Biochemist: A lone cysteine sits among the hydrophobic side chains of this site on a DUF1294 domain-containing protein. We start from a 68-residue minibinder.

Target: MANQDMNPFASITLKLFSYLAAAALAVALWVGWRSGALPGVLIKAYACASILSFVAYTIDKGSAVGRRRRLGERSLLLLDVAGGWPGGVIAQQLLRHKTSKISYQGWFWCAVVINVCALAAYWWHIP

Starting binder: DHEVEAFARIFKVLLAAIELIVDPDDDDEDADGKVVAAIAAPYAAILNGGDEDVVERAIDFIREIRSQ

Co-folded model of the target and the binder:
Amino acid sequence: MANQDMNPFASITLKLFSYLAAAALAVALWVGWRSGALPGVLIKAYACASILSFVAYTIDKGSAVGRRRRLGERSLLLLDVAGGWPGGVIAQQLLRHKTSKISYQGWFWCAVVINVCALAAYWWHIP
Amino acid sequence: DHEVEAFARIFKVLLAAIELIVDPDDDDEDADGKVVAAIAAPYAAILNGGDEDVVERAIDFIREIRSQ
């Protein structure tokens, strides 16, 4: 039994929810692009931001070994709100980084909600 | 070839942005500024369709931030 998964059910639920949210975004972007509602530049922006976010989380994990200054939670959240949160989800789950920090998870999902609301607003009203 | 070329130019900006945030410095107090630059440069290139002038300016901007 892995100690880092204190409640296996809750840990599995969080992981599934995180990946489902990223998958839902991918589906929504694909549908919006195919229907003509979302421009291709938006897809490119999410892709770039996700790659940047994944790299940033990887660097932050490495820096936590204590040999240099960390990027900081603010920097990671900036990337996530800009559209990088799918890459952040992948990095958090893959690297087991920040997954147990409740305060960070709260801010992370706030950033996700903000980004998703901005996308929905764009899709609905502001092309 | 025009869509592929535009994407390739945007990808060059992305690689420069990655190098900016990967380049560790024990004395670097402006990590947030580097992150903002790493977002802004590829976004500028994307919004301008990978235009060569915008891409060149974006890469120059990243290099300027990196050298500080």

Structural biologist: That cysteine is the target's C48. Nothing here has been assayed: the structures and all effects on binding are model predictions.

Biochemist: Take the binder's I46, on its second helix, which rests against the target's V41, K44 and C48. If I46L were the only difference, would binding remain the same?

Structural biologist: No, it is predicted to decrease, and no reliable pose emerges. Leucine is the same size as isoleucine but branches farther from the backbone, so shape probably matters here. The starting binder remains our baseline, the design each swap is compared with.

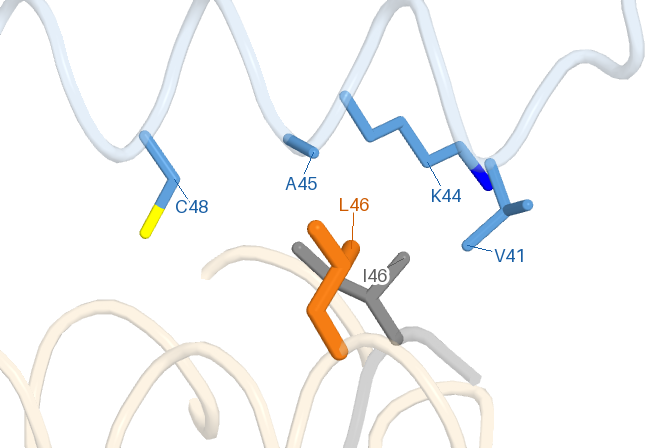
I46L beside the target's V41, K44, A45 and C48, with the old side chain gray, the new one orange and target residues blue. These views use one predicted model apiece and draw its polar contacts as dashes; the text goes by what most predictions agree on, which may be fewer bonds.

Biochemist: Suppose I say that I46Y, at that same contact, would impair recognition of the target. True?

Structural biologist: True, and the predicted loss is large. Again the binder has no dependable placement. A bulky aromatic ring may not fit where isoleucine does, so I46 stays.

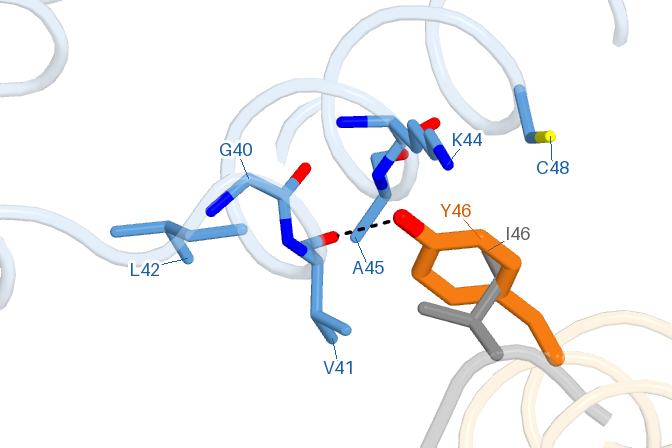
I46Y with the target's V41, K44, A45 and C48 among the surrounding residues.

Biochemist: The binder's E3, in the first helix, has no lasting contact with the target. Is E3A a downgrade?

Structural biologist: Yes, a predicted downgrade, with an uncertain pose. The contacts don't explain it, though losing a negative charge could weaken attraction to a site rich in basic residues. We keep E3.

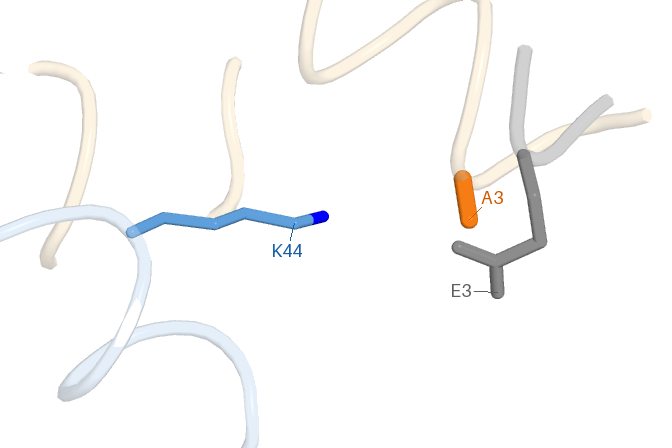
E3A and the target's K44.

Biochemist: Neither D1, at the binder's tip, nor P42, in its second helix, holds a steady contact. How does D1S+P42L fare?

Structural biologist: Far better in the prediction, and it becomes the baseline. S1 stays clear of the target, while L42 packs against the target's C48. The binder's I21 also gains the target's L52 as its L14 loses it. Replacing a helix-disrupting proline with a hydrophobic contact is the likelier cause, but the swaps are not tested separately.

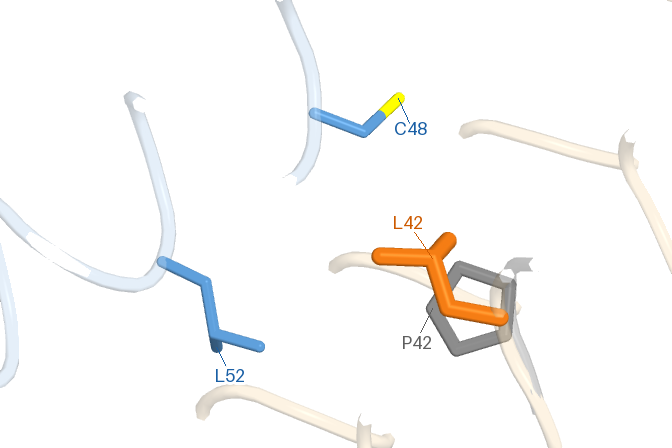
P42L with the target's C48 and L52.

Biochemist: The binder's F7, in the first helix, also lacks a regular partner. Is F7D likely to gain or lose affinity?

Structural biologist: It is expected to gain. D7 forms a salt bridge with the target's K44, and the backbone of the binder's D26 picks up a hydrogen bond to the target's R69. Trading an idle ring for a complementary charge plausibly accounts for the gain. F7D joins the baseline.

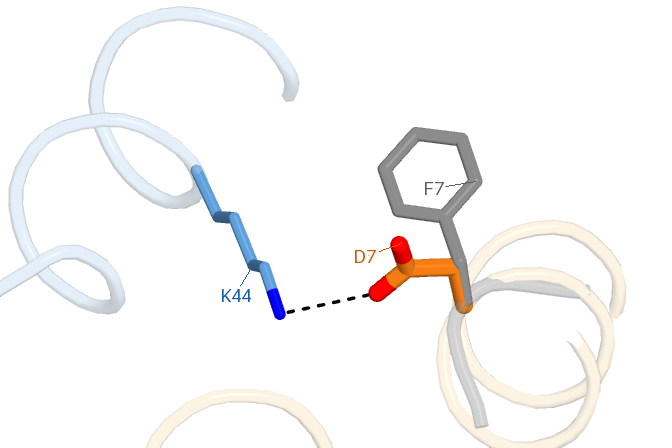
F7D and the target's K44.

Biochemist: The binder's I21 lies against the target's L52 and L71. Would I21L leave it binding any differently?

Structural biologist: Essentially no differently, by the prediction. L21 keeps L52 but not L71, and the new hydrogen bond to R69 disappears. Either branched hydrophobic residue seems to serve, and the baseline is unchanged.

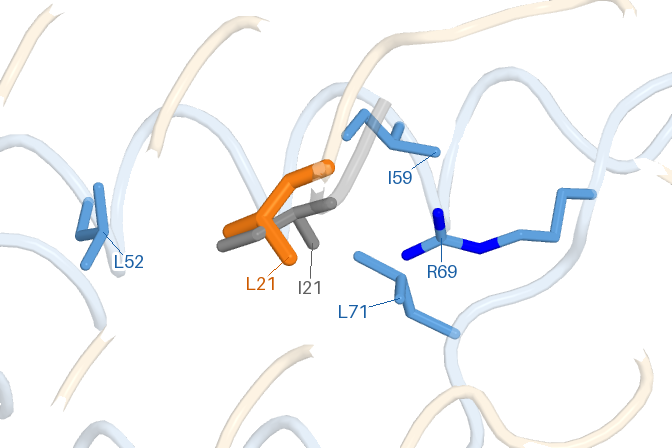
I21L with the target's L52, I59, R69 and L71.

Biochemist: A17, on the binder's first helix, also touches the target's L52. With A17I alone, would binding remain the same?

Structural biologist: Yes, computed binding holds about level. I17 still meets L52, and other contacts reshuffle: the binder's I21 moves from the target's L52 to I59, and its V36 reaches the target's L78, while some second-helix packing is lost. Gains and losses may cancel. The swap is not adopted.

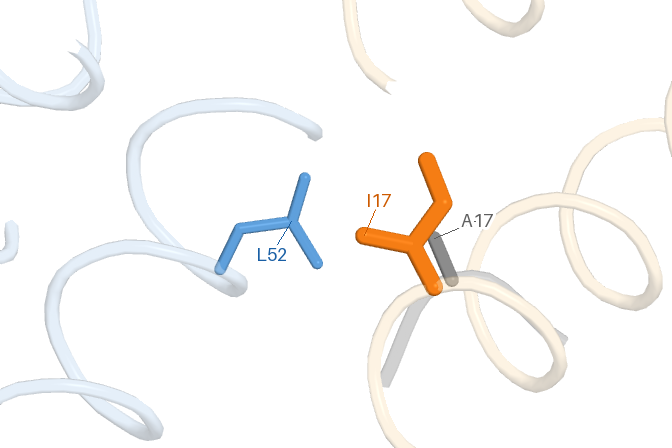
A17I and the target's L52.

Biochemist: The binder's E29, early in the second helix, only grazes the target's R69. Would E29M impair recognition?

Structural biologist: No, predicted recognition stays steady. M29 finds no consistent partner, which suggests this position contributes little. The baseline stands.

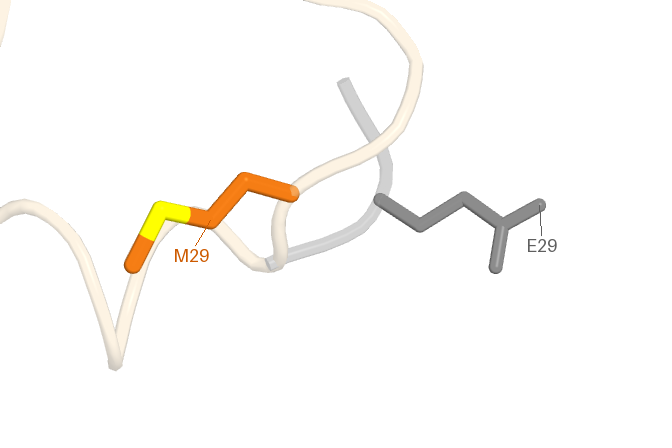
E29M, with the old binder laid onto the new pose and no target residue close enough to draw.

Biochemist: Now A17I+I21L+V22A, all in the first helix. On the target, the old residues touch L52, L52 plus L71, and I59, respectively. Should this design count as a downgrade?

Structural biologist: No, it is a predicted upgrade and the new baseline. I17 packs against L52, L21 brushes the target's L52, A56, I59, L71 and L79, and A22 only skims I59. The binder's V36 gains the target's L78. The first two swaps are each neutral alone, so perhaps a smaller residue at 22 lets them settle. Without V22A on its own, no single swap can take the credit.

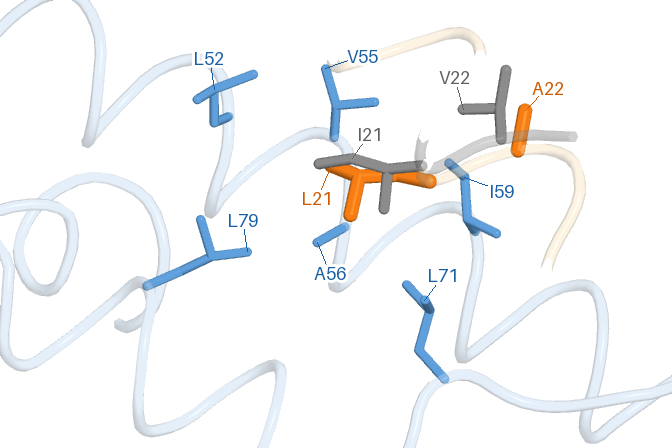
I21L and V22A with the target's L52, V55, A56, I59, L71 and L79.

Biochemist: The binder's Y43, in the second helix, leans on the target's A45 and hydrogen-bonds to the backbone of its A82. How does Y43L compare?

Structural biologist: It fares far worse in the model. L43 hardly reaches A45 and has no hydroxyl to offer A82. Tyrosine probably supplies both the reach and a polar anchor, so Y43 stays.

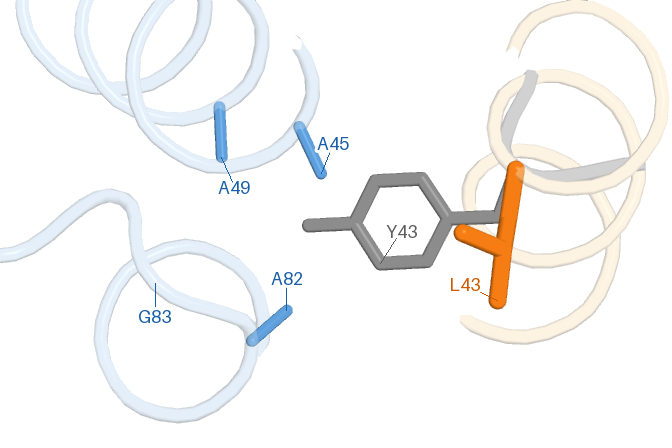
Y43L with the target's A45, A49, A82 and G83.

Biochemist: In this baseline, the binder's I46 contacts the target's V41, K44, A45 and C48. Would I46S gain or lose affinity?

Structural biologist: The prediction is a heavy loss, with no trustworthy pose. Small, polar serine presumably leaves that patch uncovered. Together with leucine and tyrosine, it suggests a need for both the size and the shape of isoleucine, which we retain.

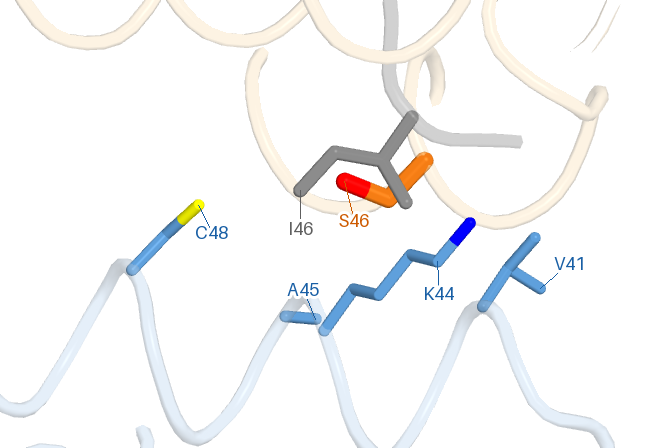
I46S with the target's V41, K44, A45 and C48.

Biochemist: The binder's V36, in the second helix, sits against the target's L78. Would V36E change binding?

Structural biologist: Yes, the binder is expected to bind more weakly. E36 makes only glancing contact with L78, and the binder's D32 loses both its packing on L78 and its salt bridge to the target's R74. A carboxylate is probably a poor neighbor for that leucine. V36 stays.

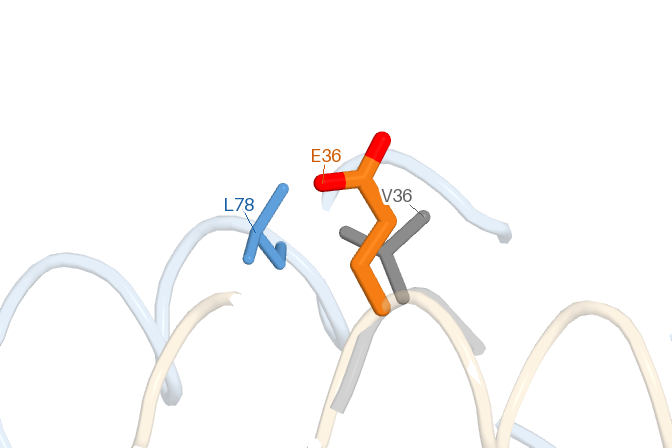
V36E and the target's L78.

Biochemist: The binder's D25, in the loop between its helices, just brushes the target's R69, while V36 has that L78 contact. With D25E+V36I, would binding remain the same?

Structural biologist: Yes, about the same, as modelled. I36 keeps L78, consistent with a preference for hydrophobic residues there. The backbone of E25 hydrogen-bonds to R69, but the binder's D26 stops packing against that arginine, possibly an even trade. Neither swap carries forward.

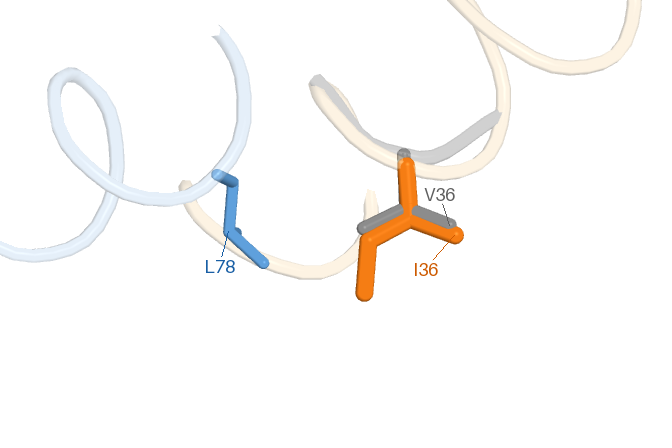
V36I and the target's L78.

Biochemist: Consider I46T+N48G. I46 covers the target's V41, K44, A45 and C48, and the binder's N48 has no stable contact. True or false: the pair impairs recognition?

Structural biologist: True, predicted recognition suffers. T46 retains only A45, and G48 makes no steady contact. The binder's L14 also loses the target's C48, although its E3 gains a salt bridge to K44. Threonine branches like isoleucine but is smaller and polar, and glycine may loosen the helix, so either could contribute. We keep the baseline.

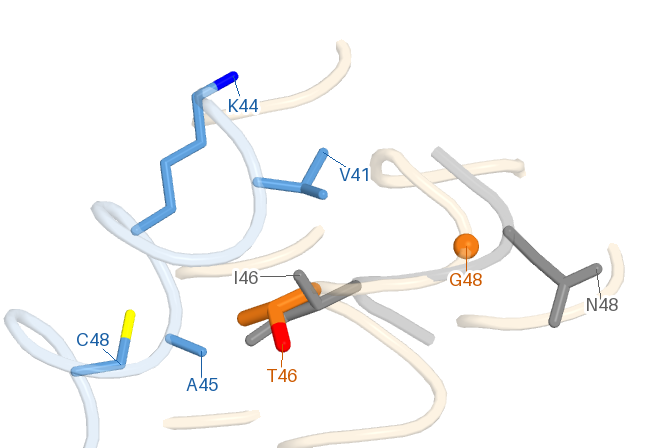
I46T and N48G with the target's V41, K44, A45 and C48.

Biochemist: Back to the binder's loop residue D25 and its faint contact with the target's R69. Is D25P a downgrade?

Structural biologist: No, the model makes it an upgrade, and it enters the baseline. P25 touches R69 just as lightly, so contacts offer no explanation. Proline may stiffen the loop in a shape that suits the target.

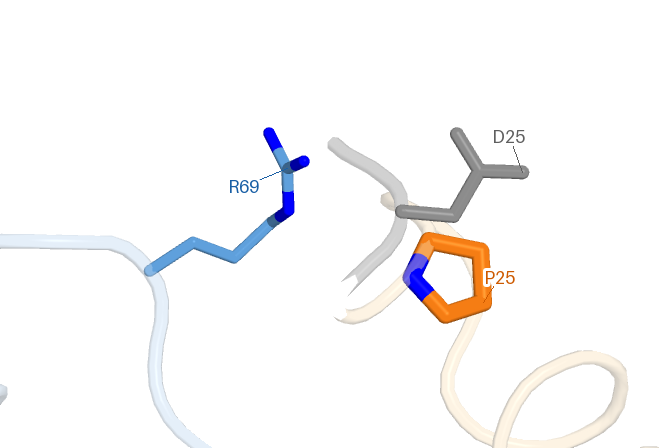
D25P and the target's R69.

Biochemist: The binder's D32, in the second helix, packs against the target's R74 and L78, forms a salt bridge with R74, and hydrogen-bonds to its S75. How does D32Y fare?

Structural biologist: About equally, in the prediction. Y32 keeps the packing but loses the polar bonds. The binder's V35 and I39 gain L78, while its L21 and L42 lose the target's L79 and C48. Packing by the ring may make up for the lost bonds. D32 remains.

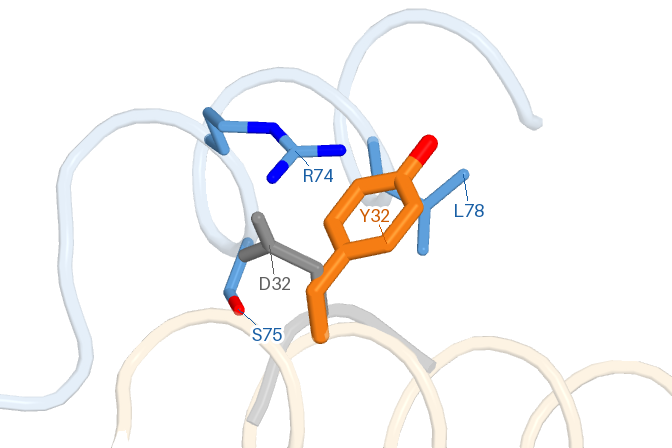
D32Y with the target's R74, S75 and L78.

Biochemist: So which design comes out best?

Structural biologist: The one carrying D1S+F7D+A17I+I21L+V22A+D25P+P42L. It is predicted to bind far better than the start, with a confidently modelled interface.

Final binder: SHEVEADARIFKVLLAIIELLADPPDDDEDADGKVVAAIAALYAAILNGGDEDVVERAIDFIREIRSQ

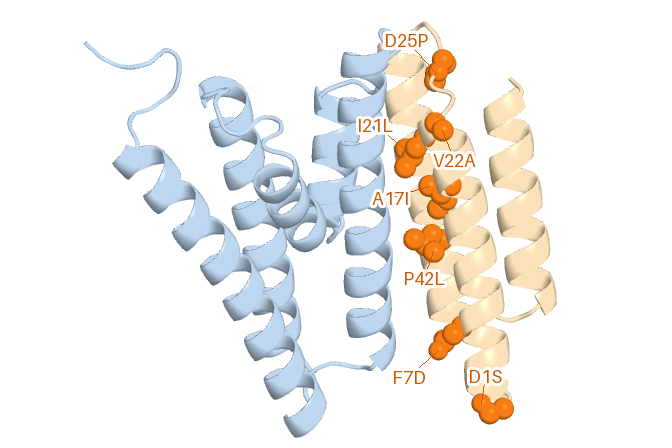
The final complex, with the target pale blue, the binder pale orange and side chains that differ from the start as orange spheres.

Biochemist: What does this target want from a binder?

Structural biologist: The predictions favor a hydrophobic core with acidic residues around it. On the binder's second helix, they favor isoleucine at 46 over the target's V41, K44, A45 and C48, tyrosine at 43 bonded to the backbone of A82, and probably leucine at 42 against C48. The binder's V35, V36 and I39 cover the target's L78, L79 and A82. From the first helix, L14, I17, I18 and L21 cover the target's C48, I51, L52, V55, L71 and L79.

At the edges, the models favor aspartate at binder position 7 for the target's K44, and proline at 25 in a loop whose D23 and D26 pair with the target's R69. Position 32 accepts aspartate or tyrosine beside the target's R74. They disfavor removing the glutamate at 3, putting one at 36, swapping the tyrosine at 43 for leucine, and every tested departure from isoleucine at 46.